Minibinder design review: a putative bacterial Fis-like DNA-binding protein

The target is a putative Fis-like DNA-binding protein from bacteria.

Target sequence: MMENSFMTQIARQMAPLNKCVREALEDYFDNLDGHKVTRLYEMVLKEIEAPLFKAVMKHTKNNQSNAATLLGLSRGTLRKKLKQYKLEINS

Starting binder sequence: MSKPERVQKIAEKYQKKALKKIKDPLKKVAAALAISLLYLVMVQDDDDDISDEEIADVFEDFVESFL

Structure prediction before any mutation:
Amino acid sequence: MMENSFMTQIARQMAPLNKCVREALEDYFDNLDGHKVTRLYEMVLKEIEAPLFKAVMKHTKNNQSNAATLLGLSRGTLRKKLKQYKLEINS
Amino acid sequence: MSKPERVQKIAEKYQKKALKKIKDPLKKVAAALAISLLYLVMVQDDDDDISDEEIADVFEDFVESFL
């Protein structure tokens, strides 16, 4: 596999953050109390997207092109999601 | 300390803060994951001169959006 020291460093730095996610997921599953969950991925994304896009837009000083690049989204997709979450600041 | 190390320490601090303050298990998962994603966004950004205070402000505002 191609070795990339930057990506390897990022993976190592992510390990403690990933552990926190796993622990939160274990807690979530422990608290279901027998309830059925059918759309967990969509439910989690719904909770994440608005605050994530808000933070990235603030970080990029409302530069939609830079934000789209950082998020790995097309500019059109990002614009649609920003409108969906009422986070459009620029015209 | 390298930018990825600086951002990681701050991200971990705010993950712990969020999990302590958030009671809803689904929101706990979302916050932990979203903070991890924000780490990736910030370390991939071109601004290597960003201060720890600026990094912390980003994560502080982010955590508040979940509370």
């Amino acid at each position: 596999m191609m070795e990339n020291s930057f990506m390897t460093q990022i993976a190592r730095q992510m390990a403690p953050l990933n552990k926190c996610v796993r622990e939160a997921l274990e807690d979530y599953f422990d608290n279901l109390d027998g309830h059925k969950v059918t759309r967990l991925y969509e439910m989690v994304l719904k909770e994440i997207e608005a605050p994530l896009f808000k933070a990235v837009m603030k970080h990029t000083k409302n530069n939609q092109s830079n934000a789209a690049t950082l998020l790995g989204l097309s500019r059109g997709t990002l614009r649609k999601k920003l409108k969906q979450y009422k986070l459009e600041i620029n015209s | 300390m390298s930018k990825p190390e600086r951002v990681q320490k701050i991200a971990e601090k705010y993950q712990k803060k969020a999990l302590k303050k958030i009671k809803d298990p689904l929101k706990k998962v979302a916050a932990a994951l979203a903070i991890s994603l924000l780490y990736l966004v910030m370390v991939q950004d071109d601004d290597d001169d960003i201060s720890d205070e600026e990094i912390a402000d980003v994560f502080e505002d982010f955590v508040e959006s979940f509370l």

All structures and binding effects described here are computational predictions, with no experimental measurements behind them.

The first variant changes the binder from P to W at position 25, and computed binding goes down sharply. In the parent sequence, P25 sits near the start of the second helix and rests against the target's Y28 and N31. With tryptophan there, the binder cannot be placed reliably on the target. Proline is compact and well suited to the beginning of a helix, so the loss may reflect both its shape and its hold on the backbone.

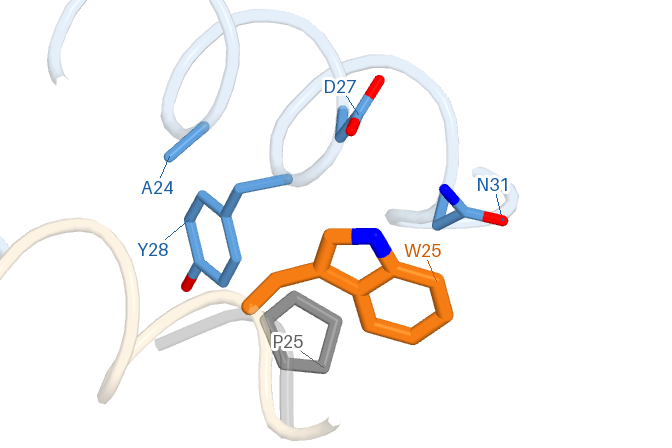
P to W at binder position 25, with the old side chain in gray, the new one in orange and the target's A24, D27, Y28 and N31 in blue. Only one of the repeated predictions is pictured each time, with dashes for its possible hydrogen bonds; the text counts only contacts that most of the models share.

Pairing Q to N at position 8 with F to Y at position 62 sends computed binding far down. In the binder's first helix, N8 keeps the contact with target Q13 and adds a hydrogen bond to its backbone, while E12 comes to rest on target P16. In the third helix, Y62 meets the target's P51, L52 and A55, as phenylalanine does. These contacts do not explain the loss, although a hydroxyl could be costly on such a nonpolar patch.

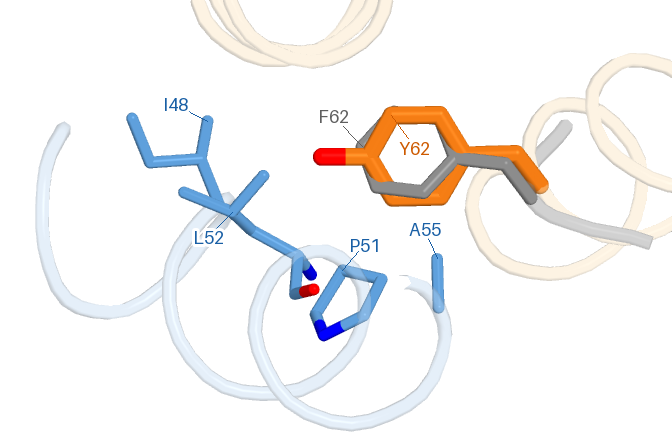
F to Y at binder position 62, shown with target I48, P51, L52 and A55.

With A to Y at position 32 and S to T at position 36, computed binding again goes down steeply. Both sites are on the binder's second helix, where A32 lies against target C20 and V21 and S36 just grazes target M14, L17 and V21. The variant has no dependable bound arrangement. Both mutations enlarge a small side chain facing the target, so crowding is plausible, but neither can be singled out.

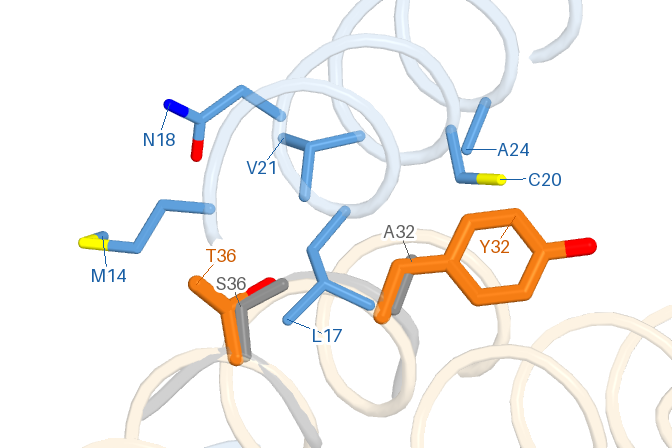
A to Y at binder position 32 and S to T at position 36, with target M14, L17, N18, C20, V21 and A24.

The next variant combines L to V at position 26, I to T at position 50 and F to W at position 62. Computed binding goes down by a wide margin. The shorter V26 keeps target Y28 and M43 but trades E47 for V44, loop residue 50 loses its faint contact with target H59, and W62 covers the same patch as phenylalanine. Elsewhere, binder V29 shifts from target Y28 to V44 and binder F66 gains target E47, while binder P25 and V41 lose target N31 and L70, respectively. The fit changes at several separate places, which leaves the cause open.

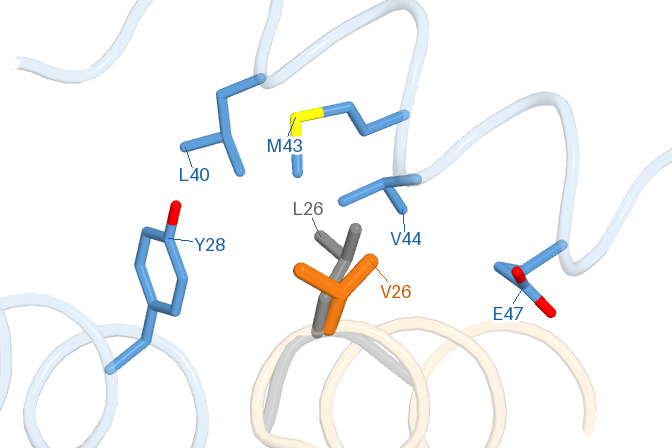
L to V at binder position 26, beside target Y28, L40, M43, V44 and E47.

A single mutation, L to D at position 19, makes computed binding go down markedly. Leucine on the binder's first helix covers target C20, whereas aspartate finds no lasting partner. Binder Q15 also loses its contact and backbone hydrogen bond with target L17, and the salt bridge from binder K28 to target D27 disappears. New contacts from binder L26 and V29 to target V44 do not compensate. The leucine probably helps seat this whole stretch, a job for which a short, charged side chain is poorly suited.

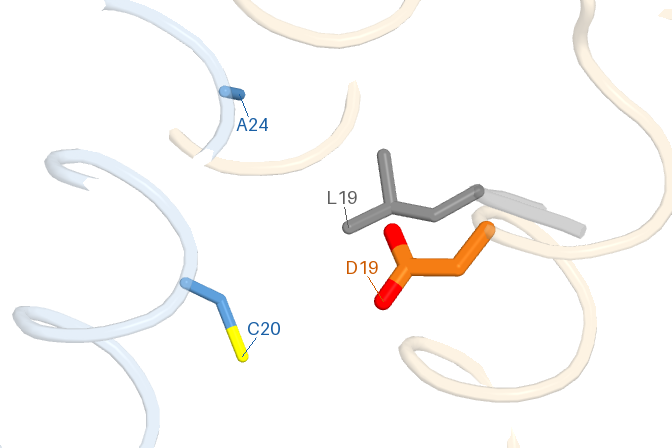
L to D at binder position 19, near target C20 and A24.

Changing E to A at position 12 along with A to K at position 32 takes computed binding well down. In the parent sequence, E12 only brushes target P16 and L17, while A32 sits against target C20 and V21. No trustworthy complex emerges for the variant. A long, charged lysine facing those nonpolar residues is the likelier problem, though it is not tested alone.

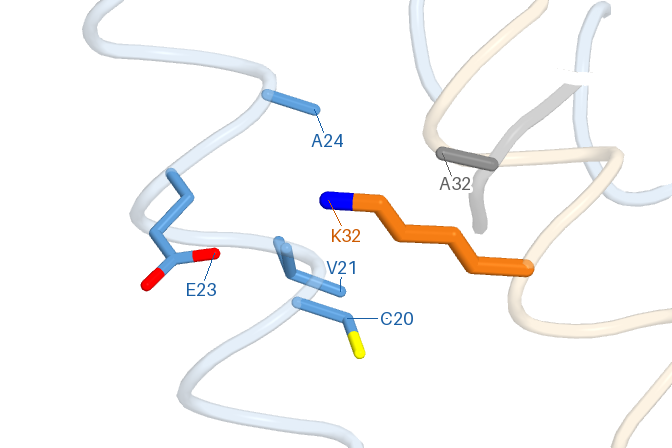
A to K at binder position 32, with target C20, V21, E23 and A24.

For E to D at position 12, A to P at position 34 and D to E at position 45 together, computed binding goes down heavily. Before the change, binder E12 is at the edge of the interface, A34 touches target I48, and loop residue D45 hydrogen bonds to target H59 and touches target L70. Afterward, the binder's placement is uncertain. Proline in the middle of a helix removes a backbone hydrogen bond and could distort the main binding surface, but the other mutations may contribute.

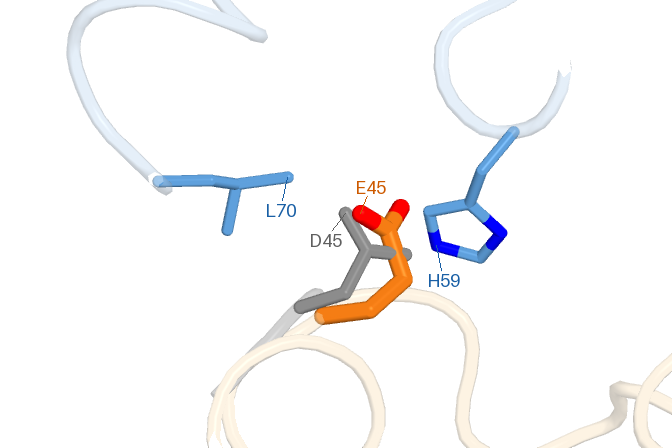
D to E at binder position 45, with the variant laid onto the parent's pose beside target H59 and L70.

Combining K to R at position 27 with A to Y at position 32 also brings computed binding far down. Binder K27 lies along target E47 in the parent sequence, and arginine preserves its positive charge. Tyrosine is a much greater departure from the alanine next to target C20 and V21. The variant yields no reliable complex, like the earlier ones that enlarge position 32, which suggests there is little room at that site.

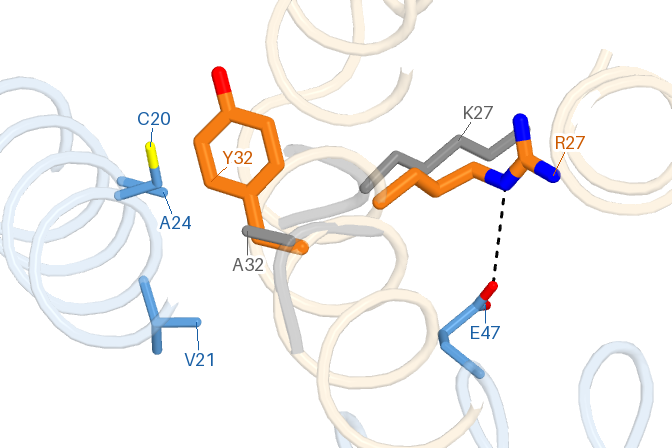
A to Y at binder position 32 and K to R at position 27, with target C20, V21, A24 and E47.

When A to Y at position 34 accompanies L to A at position 40, computed binding goes down a long way. On the binder's second helix, A34 originally meets target I48 and L40 meets target M14. The variant cannot be positioned with confidence. Tyrosine may not fit where alanine does, and trimming the leucine may leave the methionine uncovered; either could be enough.

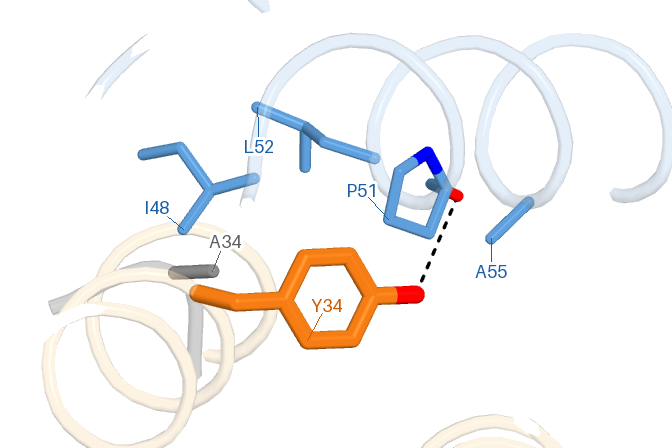
A to Y at binder position 34, facing target I48, P51, L52 and A55.

On its own, A to Y at position 11 drives computed binding sharply down. The alanine, on the binder's first helix, lies against target L17, and with tyrosine in its place no convincing bound structure is predicted. The helices probably approach too closely here to admit an aromatic ring.

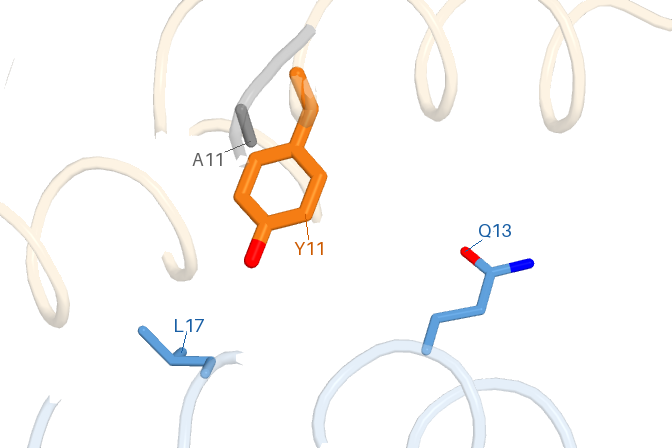
A to Y at binder position 11, next to target Q13 and L17.

A variant with Q to G at position 8, Y to F at position 39 and D to S at position 45 makes computed binding go up, and it becomes the parent sequence. G8 retains only a trace of the contact with target Q13. F39 occupies the same site as tyrosine, among target I10, Q13, M14 and L17, and S45 keeps the hydrogen bond to target H59 while giving up L70. The binder also gains contacts from P4 to target F6, from E12 to target P16 and from V29 to target V44. Removing a hydroxyl from a largely nonpolar site may help, but the gain belongs to the mutations as a set.

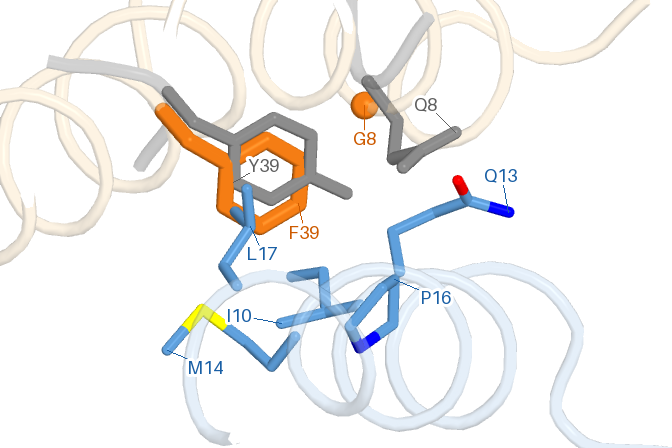
Y to F at binder position 39 and Q to G at position 8, with target I10, Q13, M14, P16 and L17.

Adding P to N at position 25 and L to V at position 38 to this parent moves computed binding down. N25 still meets target Y28 but no longer reaches N31. Leucine at 38 lightly touches target L52 and A55, and the shorter valine keeps only the slight contact with L52. Binder V43 also loses target F6. Thinner coverage could account for the decline, though the share of each mutation is unknown.

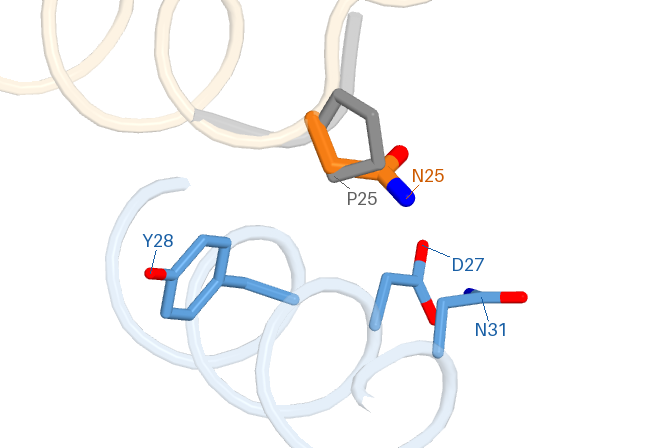
P to N at binder position 25, with target D27, Y28 and N31.

With L to I at position 33 and D to N at position 49, computed binding goes up, and both mutations join the parent sequence. I33 sits between target V21 and I48, just as leucine does, and loop residue 49 has no persistent target partner in either form. The contacts give no clear reason for the gain. A subtly better fit of the branched side chain and the removal of a negative charge are both possible.

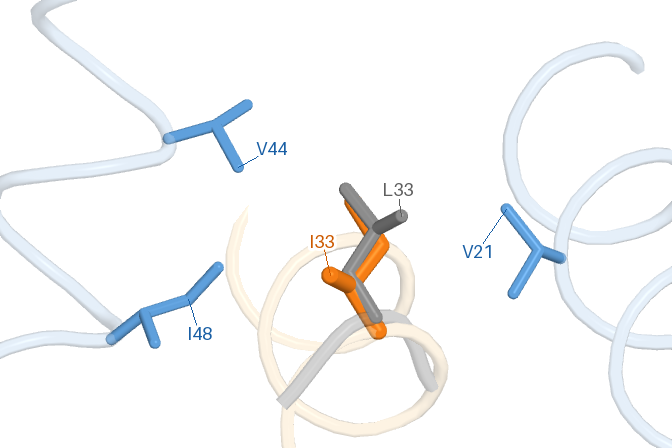
L to I at binder position 33, among target V21, V44 and I48.

The following variant carries E to K at position 5, K to G at position 28 and I to T at position 33, and its computed binding goes down. K5 maintains the contact with target Q13. G28, however, gives up the salt bridge to target D27 and only skims target A24, while the smaller, more polar T33 holds target I48 but loses V21. Binder L26 also parts from target V44 and E47. The lost charge pair, the reduced nonpolar contact and the flexibility of glycine in a helix could all play a part.

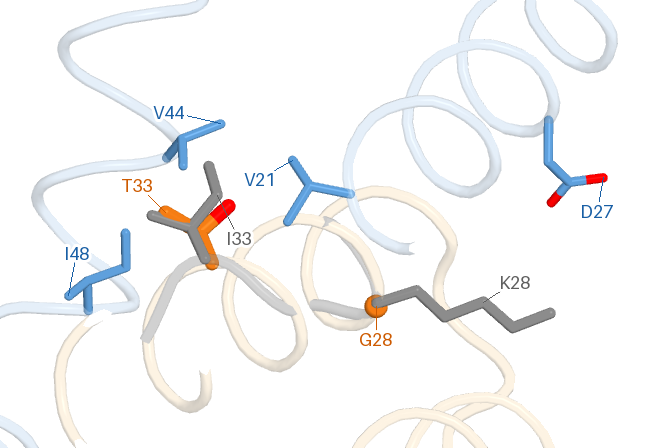
I to T at binder position 33 and K to G at position 28, with target V21, D27, V44 and I48.

Changing only F to L at position 62 makes computed binding go up substantially, and the mutation is carried forward. Leucine keeps target P51 and A55 but lets go of L52, and binder A34 loses target I48. In exchange, binder L38 settles against target A55, binder M42 against target H59 and binder S45 against target L70. The smaller side chain appears to let neighboring parts of the binder move in closer. That reading agrees with the losses in the variants carrying tyrosine or tryptophan here.

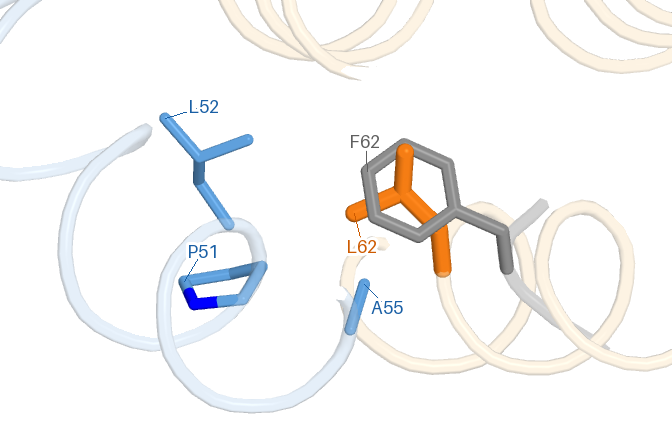
F to L at binder position 62, against target P51, L52 and A55.

Restoring three starting residues, by G to Q at position 8, F to Y at position 39 and L to F at position 62, sends computed binding steeply down. Q8 regains its contact with target Q13, Y39 hydrogen bonds to that same residue, and F62 recovers target L52. Binder A34 returns to target I48, but binder L38 loses target A55 and binder P4 loses target F6 and Q9. The extra hydrogen bond does not make up for whatever is lost. Reversing the mutation at 62 probably matters, given its effect alone, but the others may also count.

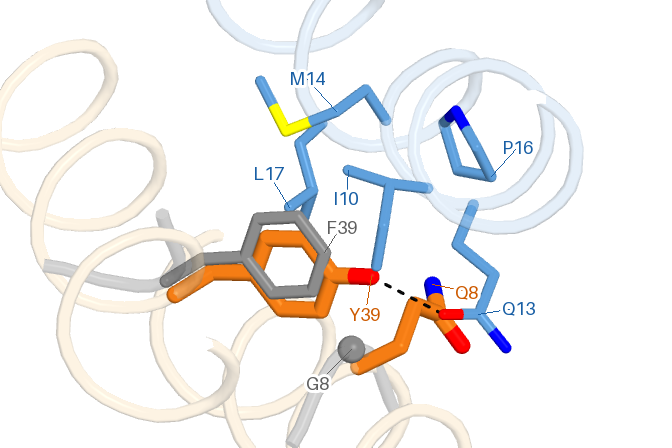
F to Y at binder position 39 and G to Q at position 8, with target I10, Q13, M14, P16 and L17.

Computed binding for P to E at position 25 with S to I at position 36 goes far down. In the parent sequence, P25 rests on target Y28 and N31, and S36 is only just in reach of target L17 and V21. The variant has no well-defined place on the target. Losing the proline and enlarging position 36 have each featured in earlier losses, and a serine with little contact may still leave no room for a branched replacement.

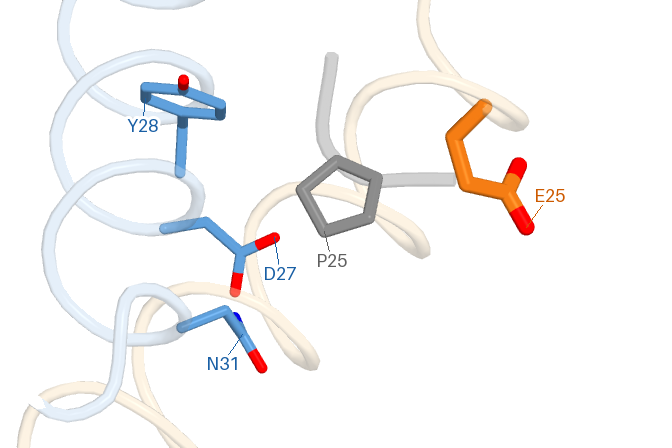
P to E at binder position 25, with the variant laid onto the parent's pose near target D27, Y28 and N31.

Introducing V to D at position 29 and L to F at position 40 pushes computed binding strongly down. Binder V29 is nestled among target A24, L25, Y28 and V44, and binder L40 lies against target M14. The prediction gives no credible complex for the variant. Burying a carboxylate in that nonpolar pocket is likely to be costly, although the larger ring at 40 may add to the problem.

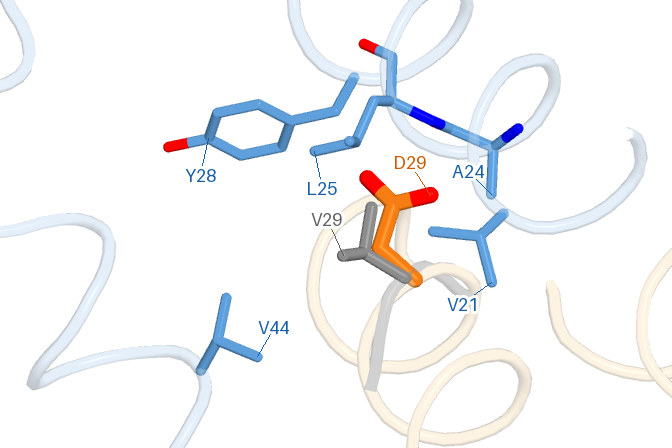
V to D at binder position 29, with the variant laid onto the parent's pose among target V21, A24, L25, Y28 and V44.

The best design is the parent sequence established by F to L at position 62. It also carries Q to G at position 8, L to I at position 33, Y to F at position 39, D to S at position 45 and D to N at position 49. Its computed binding is far above that of the starting binder, and its interface is predicted with confidence.

Final binder sequence: MSKPERVGKIAEKYQKKALKKIKDPLKKVAAAIAISLLFLVMVQSDDDNISDEEIADVFEDLVESFL

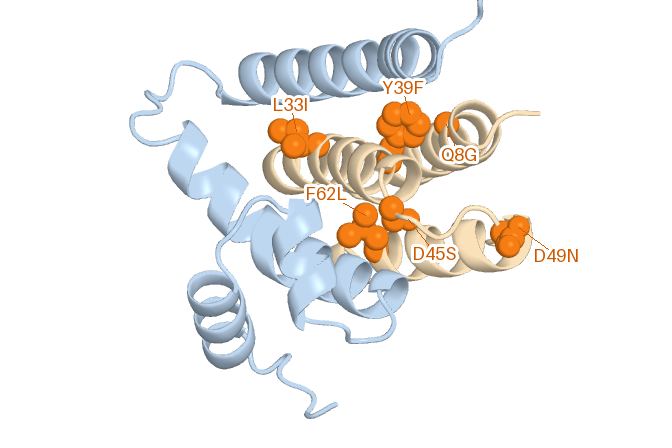
The whole final complex, with the target in pale blue, the binder in pale orange and the side chains that differ from the start as orange spheres.

For this target, the predictions favor a closely fitted, largely nonpolar face built around the binder's second helix. Binder L26, V29 and I33 cover the surface formed by target V21, A24, L25, Y28, V44 and I48, while binder F39 and L40 cover the region around target I10, M14 and L17. The clearest evidence comes from single mutations, which favor leucine over phenylalanine at binder position 62, leucine over aspartate at 19, alanine over tyrosine at 11 and proline over tryptophan at 25.

Polar contacts complete the modelled interface and appear worth keeping: binder Q15 to the backbone of target L17, binder S45 to target H59, and salt bridges from binder K28 to target D27, binder D47 to target K61, and binder D57 and D61 to target K58. Combined mutations suggest, less firmly, keeping binder positions 32, 34 and 36 small. The predictions argue against aromatic bulk where the helices meet closely, charges facing nonpolar patches and proline in the middle of the binding helix, and they give no reason to trade a snug fit for an extra hydrogen bond.